Q: What surface does this minibinder cover on its target, an OsmC family protein from Enterococcus?

A: It covers the edge of a beta strand and the helical face beside it. The binder's second strand pairs with that edge through backbone hydrogen bonds, while its helix lies against the target's helix. All structures and binding outcomes here are predicted, not measured.

Q: The target sequence is: MVLNLILYPFFINLTSHHLQYLLLASLGACKVIVARSFAKVQGINLNDIRVEIDGVLDPDGFIGKNKAAKIGYSAIVSKFYIEADNTDEEISDFIAFIDRTCPVADIIKNAPTTKSEIHKL

The 68-residue starting binder, our first incumbent, is: QEVRVVVEAEEEEEESVVVAVVVAAAAVAALSSRPPEGGRSVIRIRFNFRKEGNKWRVDVSASETKEQ

Modelled complex:
């Protein structure tokens, strides 16, 4: 990772921003994958799905310019646009299924316990 | 500004479709680098997943809109 080493000071600043994009991208990917993997079993004749993930962020919280601003996302909104040969009720039930089955969404809504262990070298 | 990645995968190859979605999502995130600017903004990641004949087309984009 020669490029990573040369740009390390600049990359640290950009990496935090990239990781915030990556979080939203993993959430959207998870929802699309759940939709693709479970459509047939759920009786959905899926033709097209669009998922938009909007995250509201204020970098002033992260960089310390505003201590009242949250460090991370203050809101995350998922918008589903689906085309399937099914009734509106069947599609609505499928979207609810995606939302409750998505592991990445569960991590966000129900934060796991976390622990940092320090092992001096 | 908007970053966009498009990948295609064969319909009957489920692992290929999953890999395509994951790779496109990672690529969009990696290419969407900007220095932080002050003030509230909305980051949008959009996934279009469309069946085209015997293939799935995966279209992923990212954009950022500043709120005033």
């Amino acid at each position: 990772m020669v490029l990573n080493l040369i740009l390390y000071p600049f990359f640290i600043n950009l990496t935090s921003h990239h990781l915030q994009y990556l979080l939203l991208a993993s959430l959207g990917a998870c929802k699309v994958i759940v939709a693709r993997s479970f459509a047939k079993v759920q009786g959905i004749n899926l033709n097209d799905i669009r998922v938009e993930i909007d995250g509201v962020l204020d970098p002033d919280g992260f960089i310390g310019k505003n201590k009242a601003a949250k460090i991370g996302y203050s809101a995350i909104v998922s918008k589903f646009y689906i085309e399937a040969d099914n009734t509106d009720e069947e599609i609505s039930d499928f979207i609810a299924f995606i939302d409750r089955t998505c592991p990445v969404a569960d991590i966000i809504k129900n934060a796991p316990t976390t622990k940092s262990e320090i092992h001096k070298l | 500004q908007e970053v966009r990645v498009v990948v295609e995968a064969e319909e009957e190859e489920e692992e290929s479709v999953v890999v395509a979605v994951v790779v496109a999502a990672a690529a969009v995130a990696a290419l969407s680098s900007r220095p932080p600017e002050g003030g509230r903004s909305v980051i949008r990641i959009r996934f279009n997943f469309r069946k085209e004949g015997n293939k799935w087309r995966v279209d992923v984009s990212a954009s950022e809109t500043k709120e005033q």

For the first round, estimate whether the binder mutation K51R improves, impairs or maintains binding.

A: It is predicted to maintain binding. Either residue pairs its backbone with target N47 and rests against it, so the exchange of positive side chains changes little. The incumbent stays.

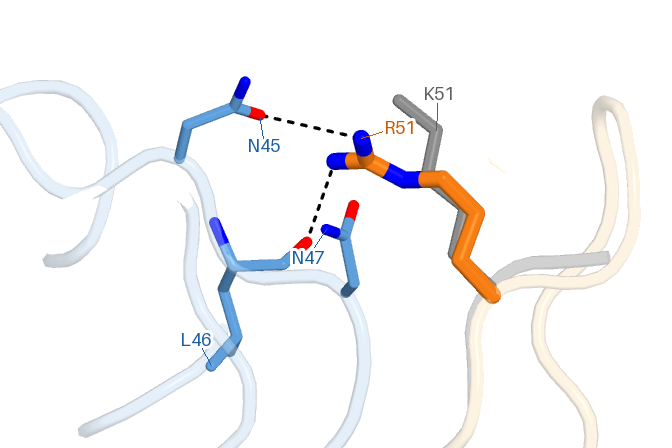
K51R near target N45, L46 and N47, with the old side chain gray, the new one orange and target residues blue. These views use one predicted model apiece and draw its polar contacts as dashes; the text follows the consensus of the predictions, so the two can differ.

Q: Is V42Y tolerated without loss of predicted affinity?

A: No, predicted affinity falls. On the pairing strand, valine touches target D54, whereas tyrosine leans on target V56. Binder A30 gains a backbone hydrogen bond to target H18, and the contacts don't clearly explain the loss. Valine stays.

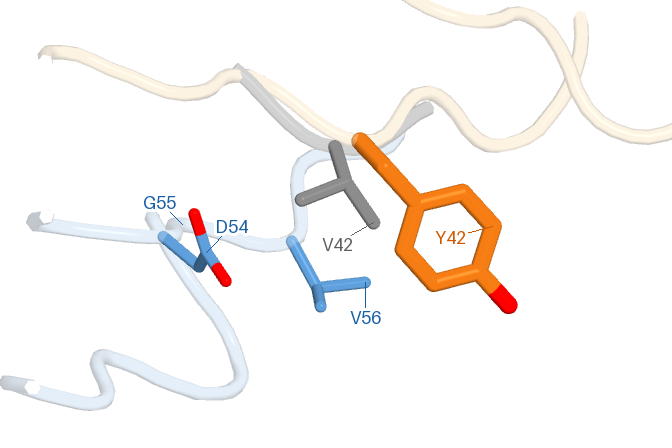
V42Y beside target D54, G55 and V56.

Q: Suppose someone swaps in A30L, I43L and F49L. Is that an upgrade?

A: Yes, a predicted upgrade, and all three carry forward. In the binder's helix, L30 only grazes target H18 and L22. On the strand, L43 keeps target Y21 and trades target L24 for Y73, while L49 keeps target V32 but gives up packing against target R36 and I49. Backbone pairing holds, and binder N48 gains a hydrogen bond to target D48. No single mutation can take the credit.

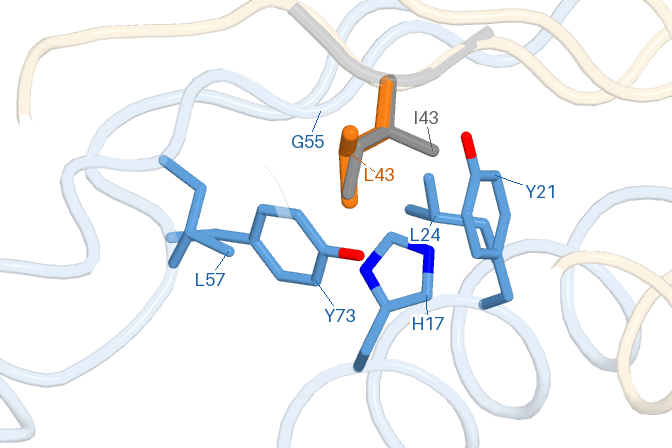
I43L among target Y21, L24, L57 and Y73.

Q: Would one expect the F47I variant to bind less well than the incumbent?

A: No, better binding is predicted. This strand position faces the target's helix, where isoleucine keeps G28, A29 and V32 and lets go of A25. Binder L49 regains target R36, and binder L30 settles against target L22. A compact, strand-favoring side chain may let the surfaces fit more closely than a ring does. I47 joins the incumbent.

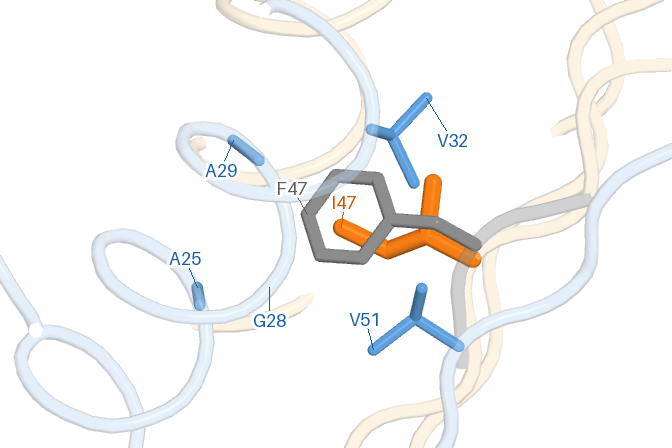
F47I facing target A25, G28, A29 and V32.

Q: Suppose A25L, E37M, V42D and E64K are present. Does this become a poorer binder?

A: Yes, a much poorer one in the prediction. Binder L25 presses on target A25, but its helix loses packing against target Y21, L22 and I33, perhaps because the added bulk props it away. Binder D42 loses valine's contact with target D54, plausibly through charge repulsion. Binder positions 37 and 64 make little contact before or after. The set is dropped.

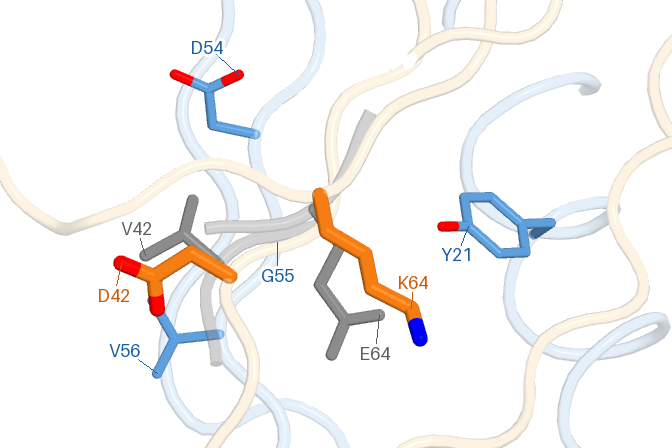
V42D and E64K with target Y21, D54, G55 and V56.

Q: Do S16E, S41Y and I47H together improve, impair or maintain binding?

A: They are expected to impair it, so the incumbent stands. Binder position 16 stays off the interface, and Y41 adds contact with target P59. Binder H47 hydrogen-bonds to the backbone of target A25 and A29, but burying a polar ring may cost more than those bonds repay. The bond from binder N48 to target D48 also disappears.

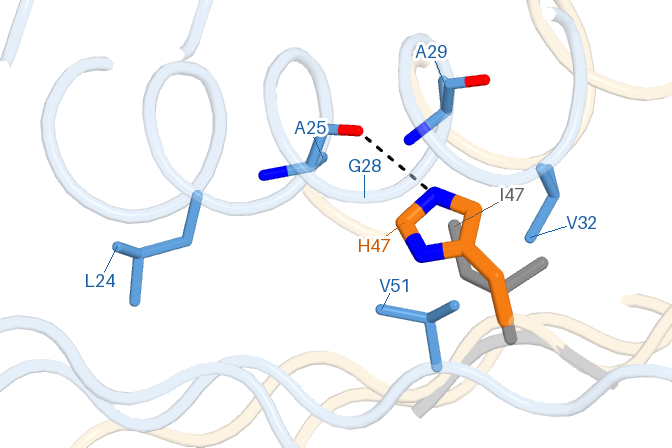
I47H facing target A25, G28, A29 and V32.

Q: Are E13S, S41L and L49D tolerated without loss of modelled affinity?

A: No, predicted affinity drops sharply, and none is kept. No reliable bound arrangement emerges, so the new contacts are unknown. In the incumbent, E13 has no lasting contact, S41 pairs with target L57, and L49 lies against target V32 and R36. Putting a charge in that leucine's place is a plausible cause.

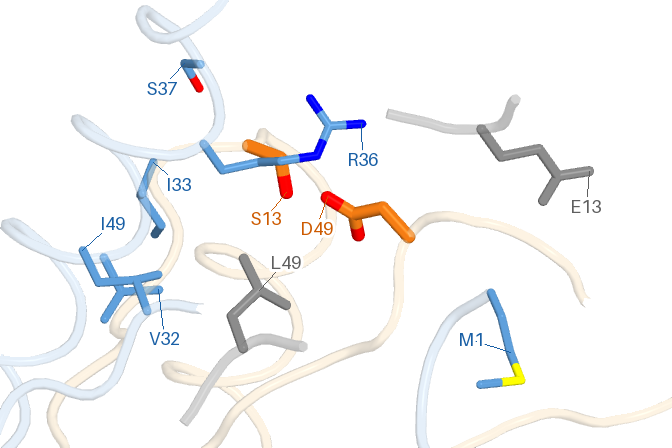
L49D and E13S laid onto the earlier design's pose, with target V32, R36, S37 and I49.

Q: Would swapping in L43F, I47F and L49F be an upgrade?

A: No, a predicted downgrade. Binder F43 keeps target Y21 and adds Q20 and L57, F47 regains target A25, and F49 regains target I49. Yet contacts with target H17, L22 and D48 are lost elsewhere, suggesting that the rings crowd the interface. The set also undoes the favorable F47I, and it is discarded.

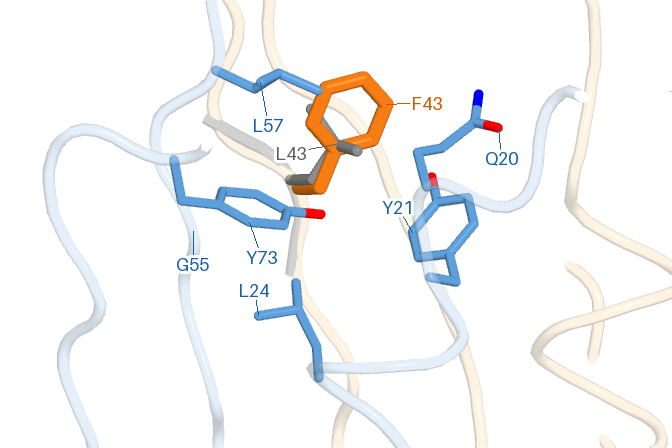
L43F among target Q20, Y21, L57 and Y73.

Q: Is weaker binding predicted with A26V, S32A, S33P and P36K?

A: No, better binding is predicted, and all four enter the incumbent. In the helix, V26 rests on target L22, which alanine only brushed. In the following loop, A32 keeps target Y21, P33 gives up a hydrogen bond to target H18, and K36 loses proline's packing on target H17 and P59. Binder E37 now touches target I63 and forms a salt bridge with target K65, though it also nears the negative target D60. Better helix packing or a rearranged loop could explain the gain.

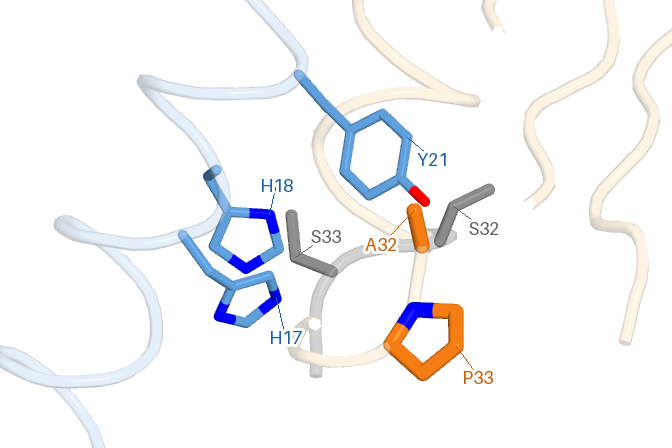
S32A and S33P near target H17, H18 and Y21.

Q: Suppose E14F, P33N, E37M and L49I are present. Is the binder poorer?

A: Yes, it is predicted to be poorer. Binder F14 meets target I33 and R36 but forfeits the hydrogen bond to target S37, and M37 loses the salt bridge to target K65. Binder N33 makes no lasting contact, while binder I49 adds packing against target I49. The lost polar pairings may outweigh the new packing. The incumbent holds.

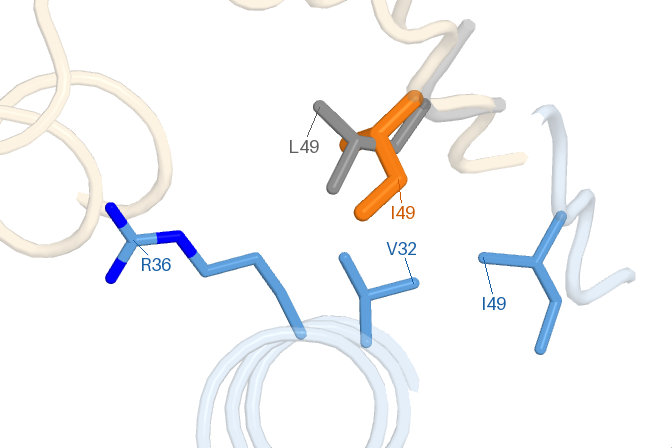
L49I beside target V32, R36 and I49.

Q: Estimate the effect of R40V, R44P and L49F on binding.

A: They are predicted to impair it severely and are rejected. The variant cannot be placed on the target with confidence. In the incumbent, R40 touches target D58, and R44 forms salt bridges with target E52 and D54. Proline removes that charge and probably distorts the pairing strand. F49 seems less suspect, since the starting binder accommodates it.

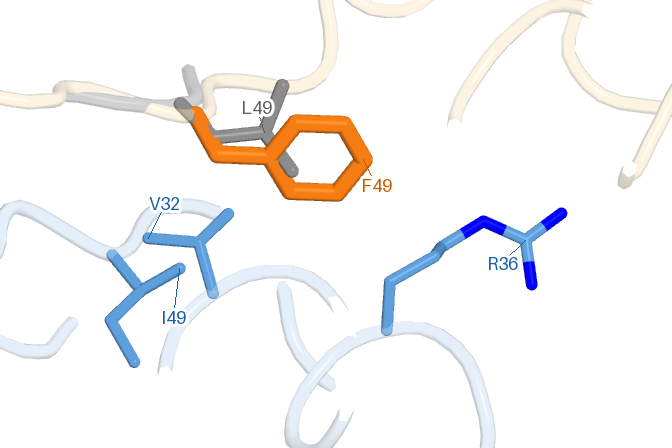
L49F with target V32, R36 and I49.

Q: Can the binder take V21A, V42R, I45L and S63T without losing predicted affinity?

A: No, a loss is expected. Binder R42 gains a salt bridge to target D54, but A21 largely loses valine's hold on target A29 and I33. Target Y21 loses both its packing with binder position 45 and its hydrogen bond to the backbone at binder position 63. Those losses seem to outweigh the new bridge, and nothing carries forward.

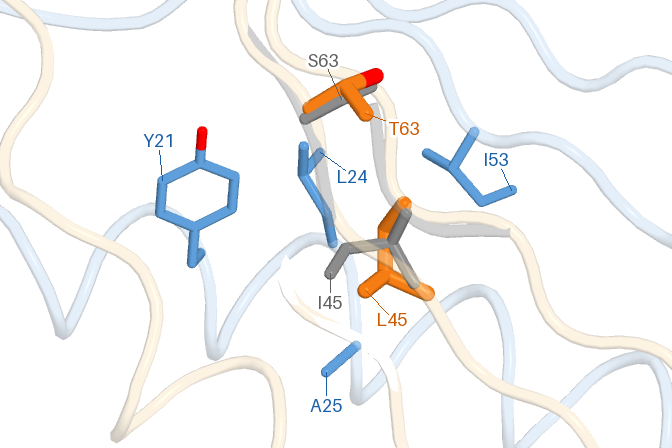
I45L and S63T near target Y21, L24, A25 and I53.

Q: Suppose K51R goes into the present incumbent. Is that an upgrade?

A: No, the prediction is more of a wash. Arginine keeps the contacts with target N47 and adds a hydrogen bond to the backbone of target L46, without evident benefit. Lysine stays.

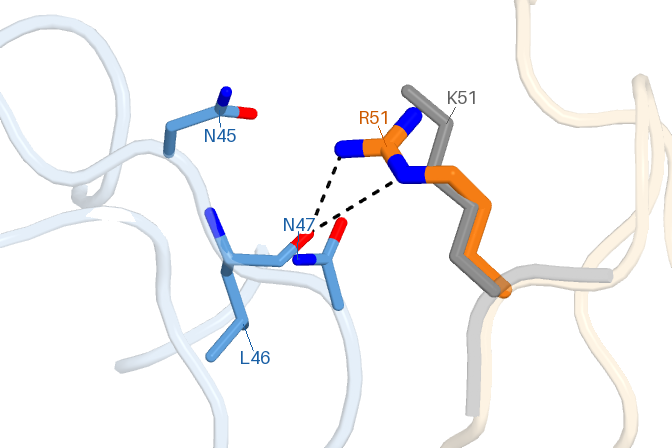
K51R beside target N45, L46 and N47.

Q: Is weaker binding expected from A32S, R34S, L43I and L49K?

A: Yes, far weaker binding is predicted, so the incumbent remains. There is no trustworthy bound model. The original residues cover target H17, Y21, V32, R36 and Y73. Binder S32 and I43 both occur in the starting design, so suspicion falls on R34S, at the contact with target H17, and especially on L49K, which would put a positive charge beside target V32 and R36.

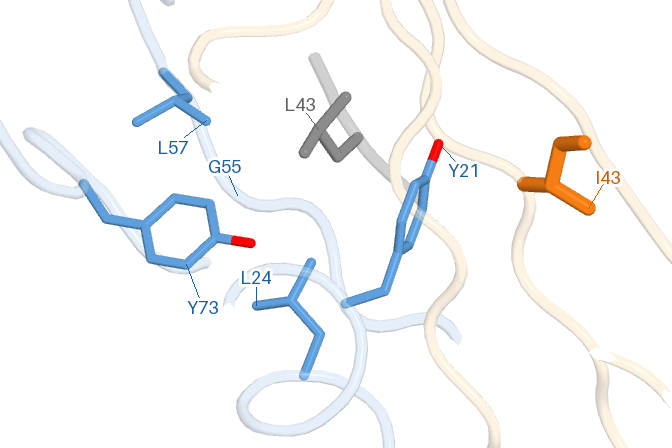
L43I laid onto the earlier design's pose, among target Y21, L24, L57 and Y73.

Q: With S61T present, does the binder become poorer?

A: No, it is predicted to be about as good as before. Neither residue at this third-strand position makes lasting contact with the target. Serine is retained.

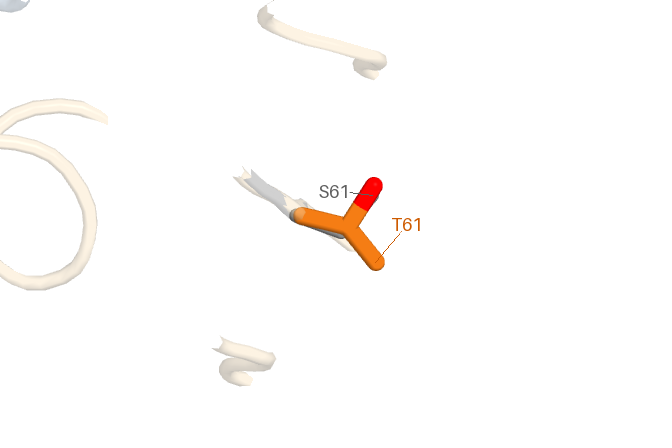
S61T, with no target residue close enough to be drawn.

Q: Do L43F, R44E, L49F and S63T improve, impair or maintain binding?

A: They are expected to impair it greatly, and none is adopted. The variant finds no dependable placement. Binder E44 would face the negative target E52 and D54, plausibly turning arginine's attraction into repulsion. The other three mutations each appear in earlier losing rounds, so the blame may be shared.

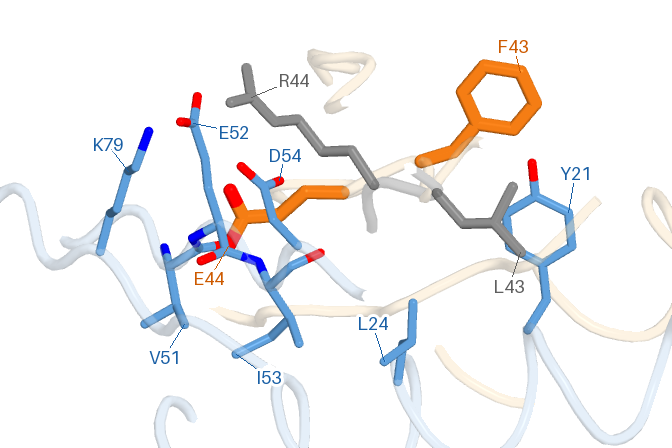
L43F and R44E laid onto the earlier design's pose, with target Y21, E52, D54 and K79.

Q: Are V17E, L43M and R50F tolerated without loss of predicted affinity?

A: No, modelled affinity declines. Binder E17 gains a salt bridge to target R36, and M43 keeps target Y21 and Y73 while adding L57. However, binder F50 loses the salt bridge to target D48, and binder E11 loses its backbone hydrogen bond to target R36. The trade appears unfavorable, and the incumbent is unchanged.

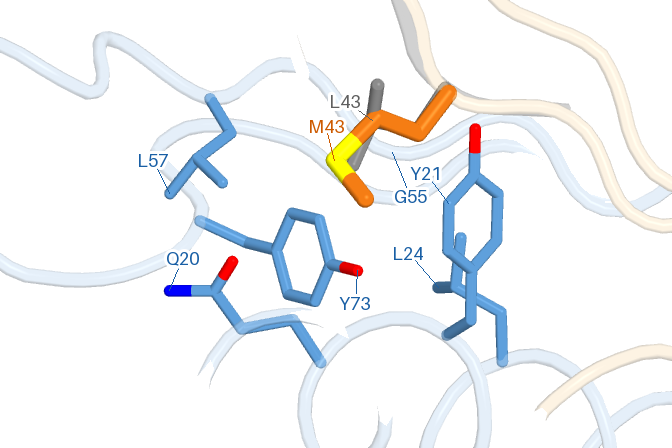
L43M among target Y21, L24, L57 and Y73.

Q: Which design comes out best overall?

A: The one carrying A26V, A30L, S32A, S33P, P36K, I43L, F47I and F49L. It is predicted to bind far better than the start, with a confidently modelled interface.

Its sequence is: QEVRVVVEAEEEEEESVVVAVVVAAVAVALLAPRPKEGGRSVLRIRINLRKEGNKWRVDVSASETKEQ

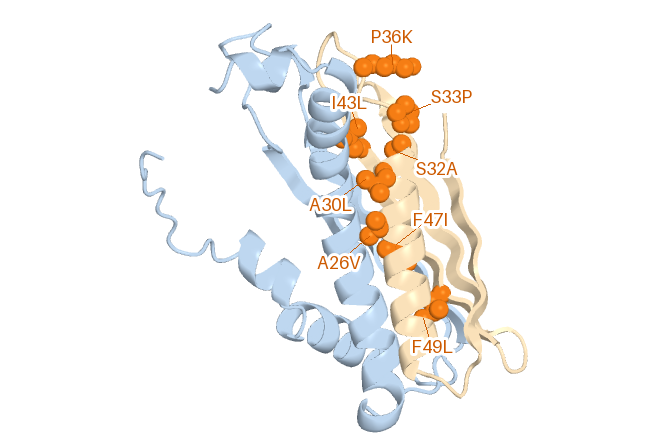
The whole final complex, with the target pale blue, the binder pale orange and side chains that differ from the start as orange spheres.

Q: What does this target want from a binder?

A: The predictions favor an unbroken strand, binder positions 41 to 51, paired with the target's edge from L57 to N47. On the side facing the target's helix, they favor medium-sized aliphatic residues: binder L43, I45, I47 and L49. Only isoleucine over phenylalanine at 47 is shown to help on its own. On the strand's other side, they favor positive residues, with binder R44 meeting target E52 and D54, and binder R50 meeting target D48.

Along the binder's helix, they favor modest hydrophobic residues at 21, 26 and 29, covering target Y21, L22, A29 and I33. At the margins, binder E14 and E37 offer polar partners to target S37 and K65.

The predictions disfavor tyrosine at binder position 42. With less certainty, because these mutations come in groups, they also disfavor a charge at 49, proline or glutamate at 44, histidine at 47, extra bulk at 25, and a row of aromatic rings along the binder's pairing strand.